Biochemist: How does the starting nanobody sit on its target, deoxyribose-phosphate aldolase from a candidate division WOR-3 bacterium?

The target sequence is: MEEIKNFNKYIDHTILRPEATKQEIIQVCQEAIKYNFATCFLPPCYLKLAKEILKDSQVKLGAPISFPFGYQDTEIKVLETKKAIEEGAEEIDMVINISYLKSKEYDKLLEDISRVVEAAKPYGVKVIVETCYLTREEKIKILEIAIKAGCEYIKTSTGFGPKGAELEDIRLFKELAKDKIKIKASGGIRTYLQAKNLIIAGASRIGTSAGVKIMNEYLNLIGREK

The starting nanobody is: DVQLVESGGGVVQPGGSLRLSCVASGYKFSYFPFGWYRQAPGKEREKVAHILPDGTTDYADSAKGRFTISRDESKNTVYLQMNSLRPEDTAAYYCRAILVSNLTAYWGQGTLVTVSS

Here is the predicted structure of the unmutated complex.
Amino acid sequence: MEEIKNFNKYIDHTILRPEATKQEIIQVCQEAIKYNFATCFLPPCYLKLAKEILKDSQVKLGAPISFPFGYQDTEIKVLETKKAIEEGAEEIDMVINISYLKSKEYDKLLEDISRVVEAAKPYGVKVIVETCYLTREEKIKILEIAIKAGCEYIKTSTGFGPKGAELEDIRLFKELAKDKIKIKASGGIRTYLQAKNLIIAGASRIGTSAGVKIMNEYLNLIGREK
Amino acid sequence: DVQLVESGGGVVQPGGSLRLSCVASGYKFSYFPFGWYRQAPGKEREKVAHILPDGTTDYADSAKGRFTISRDESKNTVYLQMNSLRPEDTAAYYCRAILVSNLTAYWGQGTLVTVSS
């Protein structure tokens, strides 16, 4: 297939810079509506505002949990998740406790993720594993744990680490998970070609702050086709 | 039931001007991108100009500096102002839009532009 069908619904249009202003949040929401993106992901302190802006659109509201470091206490992650849903979030992206993975504290890691998955119901959870910090063996392990915990997606990156999405990681996840868990690619995705290649490799969602630029590149390409 | 209707074509002398209009109907939606294409007899259809949802415009090299695409969202209409027309601009001109909700492409029936002395 030459171009991705329904490409706008692969985009989680994201603004998570700590210095982002209220006006920038509003603009990101308006952009998400204009392009009919899958979601708008933004700082939790603006969830109520964003819910009002998005209410008559097909754009869902997403919230990051334990972002970007992942080492908050499990009970705090659970409260954060419940609060985000109360305020309008319908998609939850939680950063795993990377230290538990590195320390091989697998039971604690599974419990931490499972508690958030339960708290998020009926909505799904995407677990951010921060692949830039992980060995291949650790990527395989966290994929197994995410599937066992009932996560909807495994997500590559926060965007705040030294590296973002890599094609090799998407291929690894797709090969091993098959259809057991979906894949979200994020971090450093700034062009349509990058997003397209990640989707072809197996990603079902793209997290990016460059959603407008990427979508404009896509629209230009399909505008040239007969 | 989305429809695109072009109008404004006709016969004009070299150096003249025409303004094409494309009206979208059927739903109260944004249609993105709005674009103009043309097809001369015996030739492949080619892009002339696009206007994207954020207002960004893009022109084929043959149209740059002479043609201007614009949009009136209140009328669901996209325009192509064609100035300094040349005989090689003679073609059927088509409007194309993409319905944002499902990214389905829609084409108008075309309007004929003839540039001749």

Structural biologist: It has no reliably predicted placement. All structures and effects on binding here are inferred by computation rather than observed. Residues are numbered sequentially along each chain, without an antibody scheme.

Biochemist: The first step is V100P/L103E, in the binder's CDR3 loop. What happens?

Structural biologist: Computed binding goes down. Proline restricts the backbone and glutamate puts a charge in place of a hydrophobic side chain, but neither design docks convincingly, so contacts cannot explain the drop. The start remains the running best.

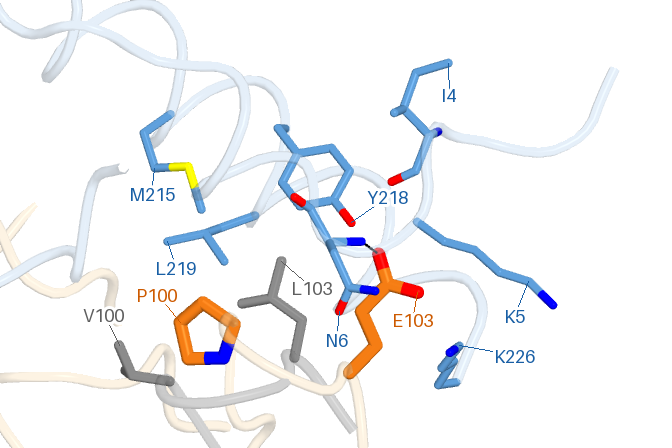
V100P/L103E, with old side chains gray, new ones orange and target residues blue, including Lys5, Asn6, Met215, Tyr218 and Leu219. Throughout, dashed lines are the polar contacts of just the one model drawn; the text goes by what most predictions agree on, which may be fewer bonds.

Biochemist: What about L99V/A105G, also in CDR3?

Structural biologist: It scores above the start and becomes the running best. The nanobody now has a defined placement, although neither Val99 nor Gly105 consistently touches the target. The smaller residues may let the loop take a more suitable shape, but their contributions cannot be separated.

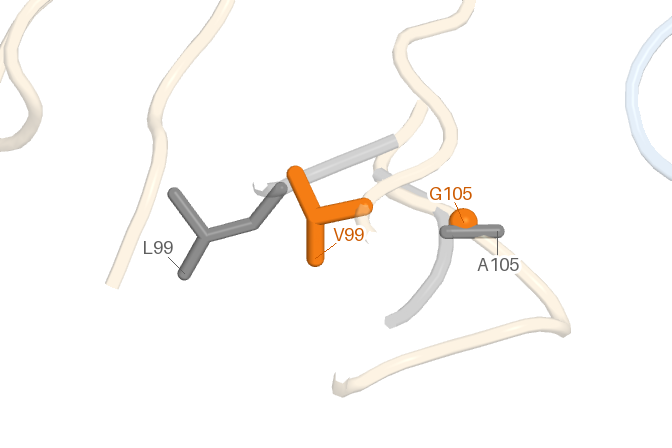
L99V/A105G, with the earlier binder overlaid on the variant's pose and no target residue near enough to draw.

Biochemist: With those carried forward, what does L103N do?

Structural biologist: It is predicted to weaken binding greatly. In the running best, Leu103 rests against the target's Glu3, Lys5 and Ile222; with asparagine, the placement becomes uncertain. A polar amide is probably a poor partner for isoleucine and the carbon stems of those charged residues.

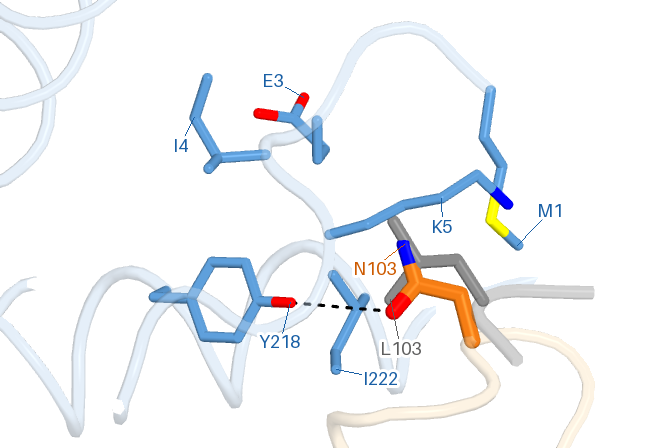
L103N beside target residues including Glu3, Lys5, Tyr218 and Ile222.

Biochemist: And Y31L/L103I, in CDR1 and CDR3?

Structural biologist: The modelled interaction gets weaker. Beforehand, the binder's Tyr31 lies against target Lys34, and its Leu103 against target Glu3, Lys5 and Ile222; afterwards there is no dependable pose. Losing the aromatic ring, moving the branch point at 103, or both could be responsible.

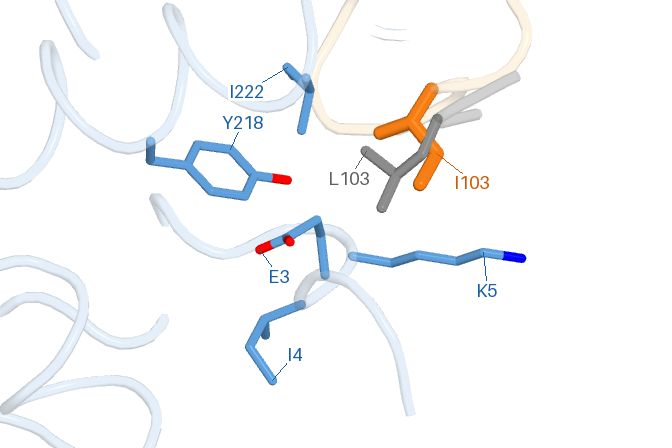
The L103I substitution, with target Glu3, Ile4, Lys5, Tyr218 and Ile222.

Biochemist: How does N102T in CDR3 fare?

Structural biologist: Computed binding goes down sharply. The binder's Asn102 has no persistent target contact, yet with threonine the nanobody cannot be placed reliably. Contacts don't explain this; perhaps the loop needs a backbone shape that a beta-branched residue disfavors.

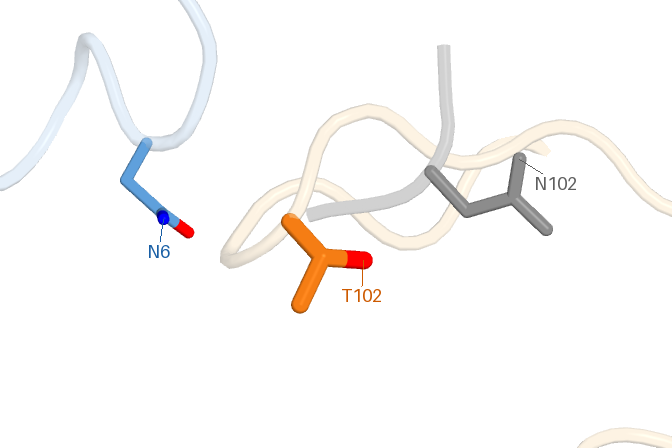
N102T near target Asn6, with the variant overlaid on the earlier design's pose.

Biochemist: What comes of L52G/L103F, in CDR2 and CDR3?

Structural biologist: This variant is expected to be a much weaker binder. The binder's Leu52 touches target Asn220, and glycine removes that side chain, while phenylalanine adds bulk at 103. No clear docking arrangement survives, and this pair alone cannot tell us which change matters.

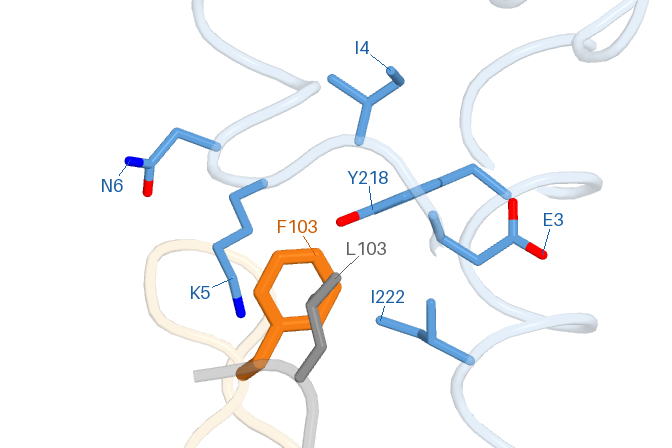
The L103F substitution of L52G/L103F, with target residues including Glu3, Lys5, Asn6 and Ile222.

Biochemist: And L103F by itself?

Structural biologist: It scores far below the running best. This substitution alone unsettles the pose, even with the binder's Leu52 intact. Being hydrophobic is apparently insufficient at 103: a flat ring may not fit where leucine meets the target's Glu3, Lys5 and Ile222.

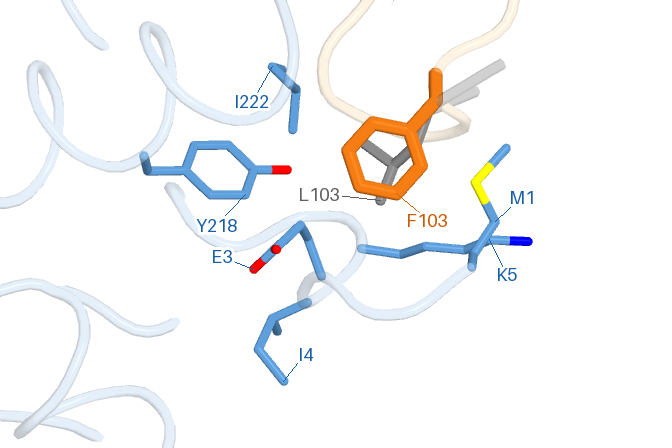
L103F alone, among target residues including Met1, Glu3, Lys5 and Ile222.

Biochemist: What does L103E do on its own?

Structural biologist: The modelled interaction gets much weaker. Leucine's packing again gives way to an uncertain placement. A carboxylate is costly to bury and might repel target Glu3, but since amide and aromatic replacements also fare poorly, the broader inference is that this spot favors leucine's nonpolar shape.

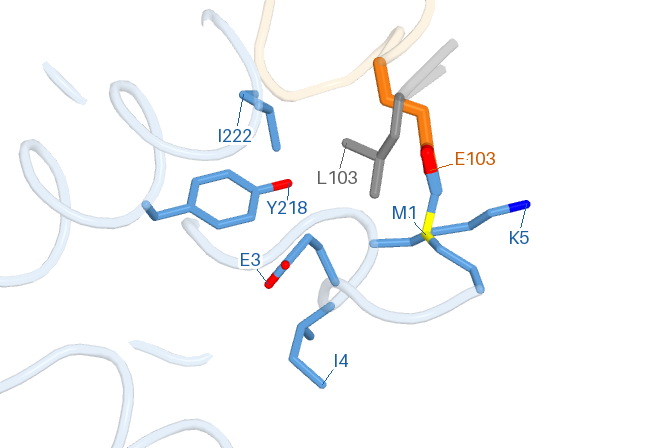
L103E, with nearby target residues including Glu3, Lys5, Tyr218 and Ile222.

Biochemist: How about P33A in CDR1?

Structural biologist: Computed binding goes up, making this the running best. The binder's Pro33 touches target Leu219, Ile222 and Gly223, whereas Ala33 has no lasting contact, and the nanobody shifts. Its Tyr37, His50 and Leu52 gain packing against target Gly223, Asn220 and Asn216, respectively. Meanwhile its Pro53 leaves target Leu219, and its Val100 loses packing and a backbone hydrogen bond with target Asn6. Removing the proline ring plausibly lets CDR2 and the framework settle against the target's C-terminal helix.

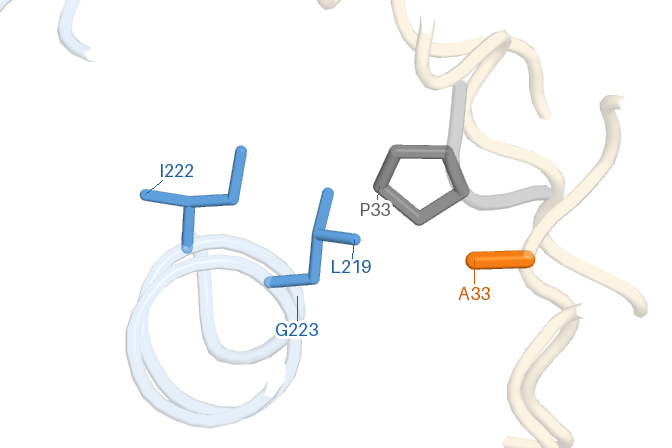
P33A, with target Leu219, Ile222 and Gly223.

Biochemist: Keeping Ala33 in the binder, what does T56K in CDR2 do?

Structural biologist: Computed binding is essentially unchanged, so the substitution is not kept. Neither threonine nor lysine engages the target steadily, which probably explains why extra length and charge matter little.

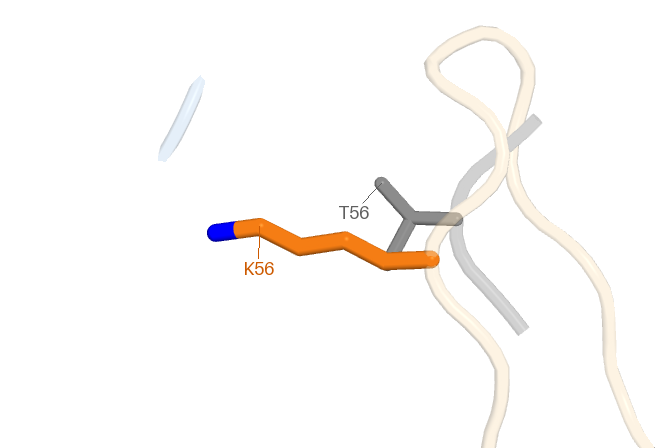
T56K, with no target residue close enough to show.

Biochemist: And H50R, in the same loop?

Structural biologist: It is predicted to weaken binding. The binder's His50 hydrogen-bonds to target Asn220 and lies against that residue and Gly223. Arginine keeps the packing and bonds to the Asn220 backbone, but binder Tyr37 loses touch with target Gly223. The longer, charged side chain may fit less neatly so close to the helix.

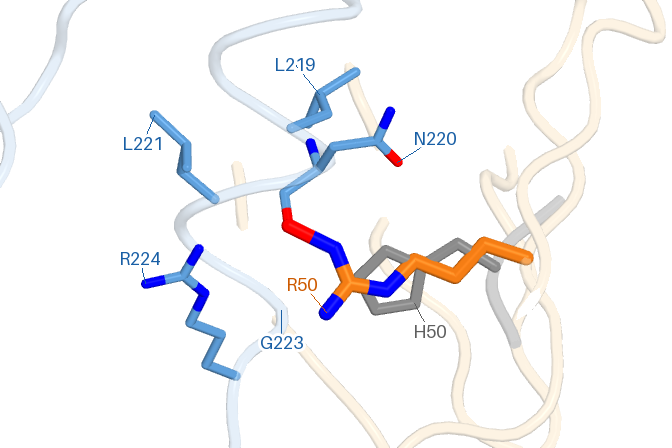
H50R, facing target residues including Asn220, Gly223 and Arg224.

Biochemist: What is the effect of Y31Q in CDR1?

Structural biologist: The variant scores below the running best. Tyrosine's packing against target Lys34 is exchanged for a hydrogen bond to that residue's backbone, and binder Asp54 loses its bond to target Asn216. A broad ring against the lysine seems more useful than the new polar contact.

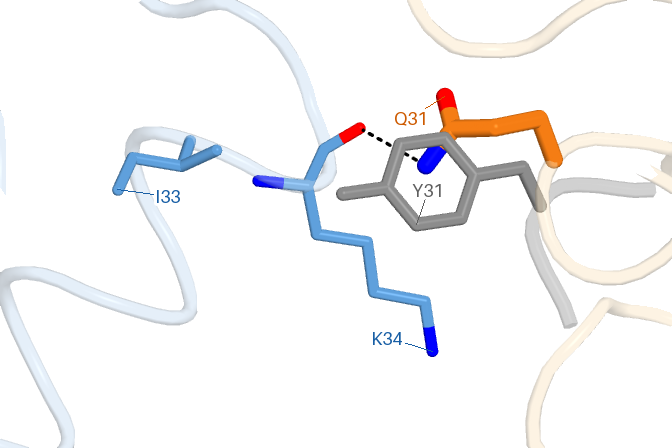
Y31Q beside target Ile33 and Lys34.

Biochemist: Where does H50Y land?

Structural biologist: Computed binding goes down. Tyrosine trades histidine's hydrogen bond with target Asn220 for one to the Leu219 backbone, and touches Leu219 as well as Asn220 and Gly223. Binder Lys47 gains a hydrogen bond to target Asn220, and binder Asp58 a salt bridge with target Arg224. Those gains don't explain the decline, though arginine and tyrosine together suggest that the more compact histidine fits best.

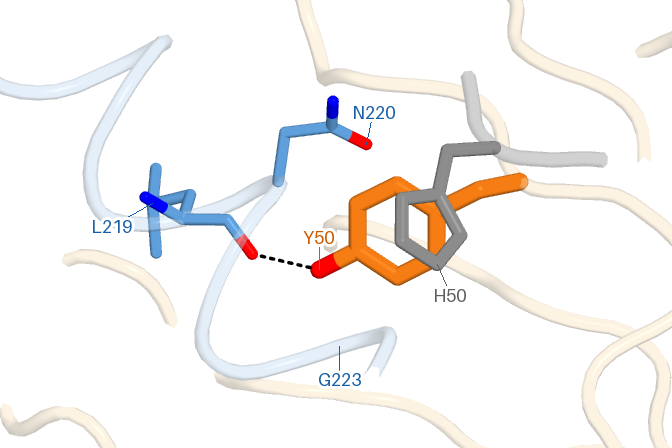
H50Y, with target Leu219, Asn220 and Gly223.

Biochemist: What happens with L52W in CDR2?

Structural biologist: It scores about level with the running best, which stays in place. Leucine touches only target Asn216, while tryptophan also reaches Leu219 and Asn220, and binder Ile98 gains contact with target Leu219. However, binder Pro53 leaves target Lys34, and binder Asp54 loses its hydrogen bond to target Asn216. The gains and losses may cancel.

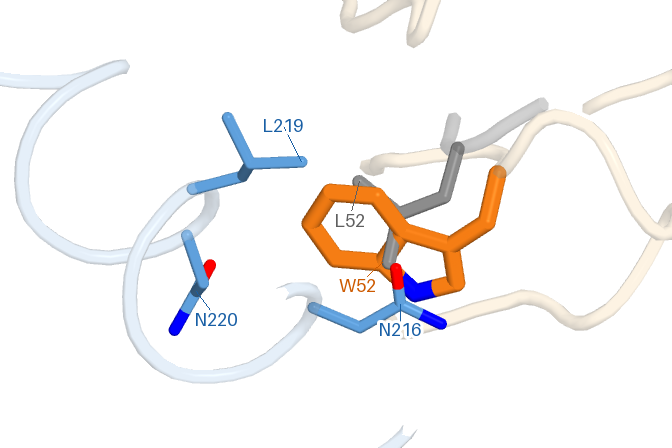
L52W, with target Asn216, Leu219 and Asn220.

Biochemist: And L52F?

Structural biologist: It is predicted to strengthen binding greatly, and becomes the running best. Like tryptophan, phenylalanine extends the contact from target Asn216 to Leu219 and Asn220, but binder Asp54 keeps its hydrogen bond. The binder's Pro53 moves from target Lys34 to Tyr35, while its Lys47 gains a hydrogen bond to target Asn220 and its Asp58 packs against that residue. The smaller ring probably covers the helix while leaving its neighbors more room than tryptophan does.

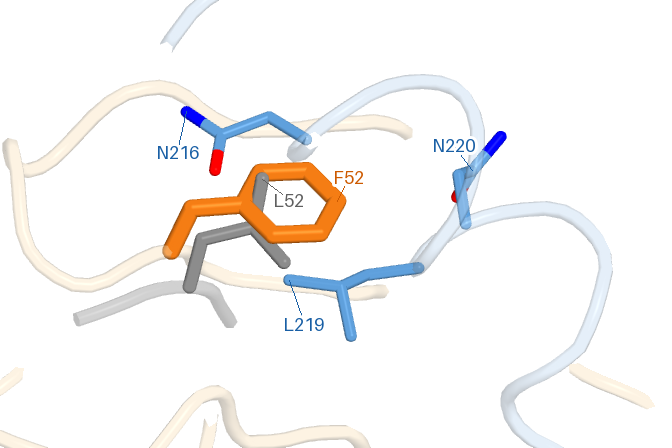
L52F, with target Asn216, Leu219 and Asn220.

Biochemist: On that background, what does V100Y/L103T in CDR3 do?

Structural biologist: The modelled interaction gets far weaker. In the running best, Val100 nestles against target Lys34, Tyr35 and Leu219, and Leu103 now meets target Asn6, Met215 and Tyr218. The new Tyr100 instead touches target Asn8 and Met215, with backbone hydrogen bonds to Asn6 and Tyr218, while the new Thr103 reaches only target Ile222.

Binder Ala33 and His50 gain packing on target Leu219 and Gly223, respectively, but binder Tyr31 loses target Lys34. Target Arg224 also loses its contacts with binder Tyr37 and ends up near the like charge of binder Lys47. The pair appears to rearrange the interface, and neither substitution can be blamed alone.

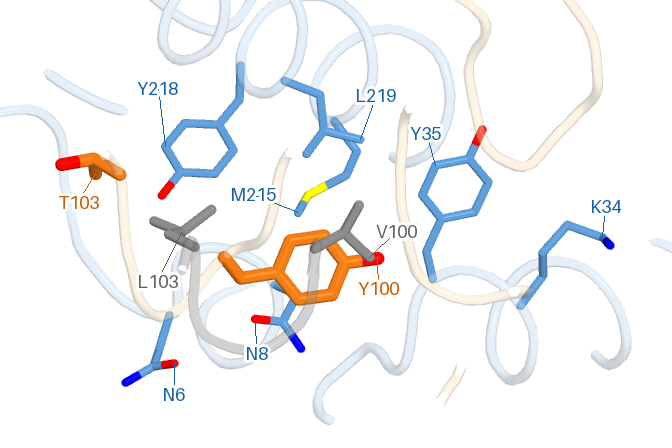
V100Y/L103T, with the earlier binder overlaid on the variant's pose and target residues including Asn6, Asn8, Lys34, Met215 and Tyr218.

Biochemist: Which design is best overall?

Structural biologist: The one carrying P33A/L52F/L99V/A105G, which has a confidently predicted interface and is expected to be a much stronger binder than the start.

Its sequence is: DVQLVESGGGVVQPGGSLRLSCVASGYKFSYFAFGWYRQAPGKEREKVAHIFPDGTTDYADSAKGRFTISRDESKNTVYLQMNSLRPEDTAAYYCRAIVVSNLTGYWGQGTLVTVSS

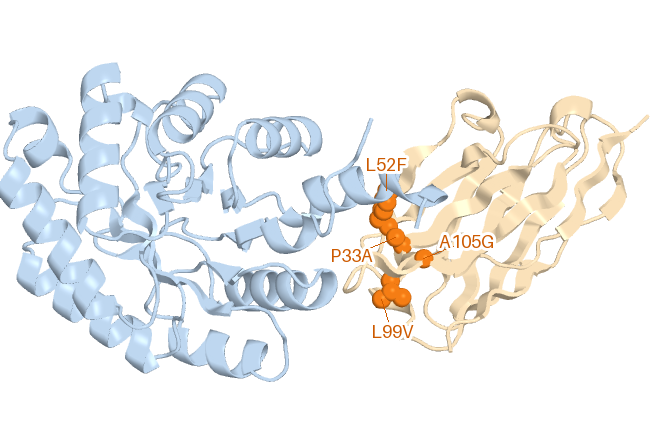
The whole final complex, with the target pale blue, the binder pale orange and side chains that differ from the start as orange spheres.

Biochemist: So what does this target want from a binder?

Structural biologist: The predictions favor nonpolar packing along its C-terminal helix and the neighboring Lys34 and Tyr35. The binder's Phe52, Ile98 and Val100 gather around target Leu219, its Leu103 meets target Met215 and Tyr218, and its Tyr31 covers target Lys34.

Polar contacts surround that patch. Binder His50 and Lys47 hydrogen-bond to target Asn220, and binder Asp54 to target Asn216. The binder's Tyr37, Arg45 and Trp107 engage target Arg224, which forms a salt bridge with binder Glu44, while binder Arg96 bonds to the target backbone at the helix's end. Of these binder residues, only His50 is probed by substitution.

On the binder, the predictions favor a medium-sized aromatic ring at 52, small alanine at 33, histidine at 50, tyrosine at 31, asparagine at 102 and leucine at 103, with Val99 and Gly105 as a pair. They argue against polar, charged or aromatic replacements at 103, larger residues at 50, and trading the ring at 31 for a hydrogen bond.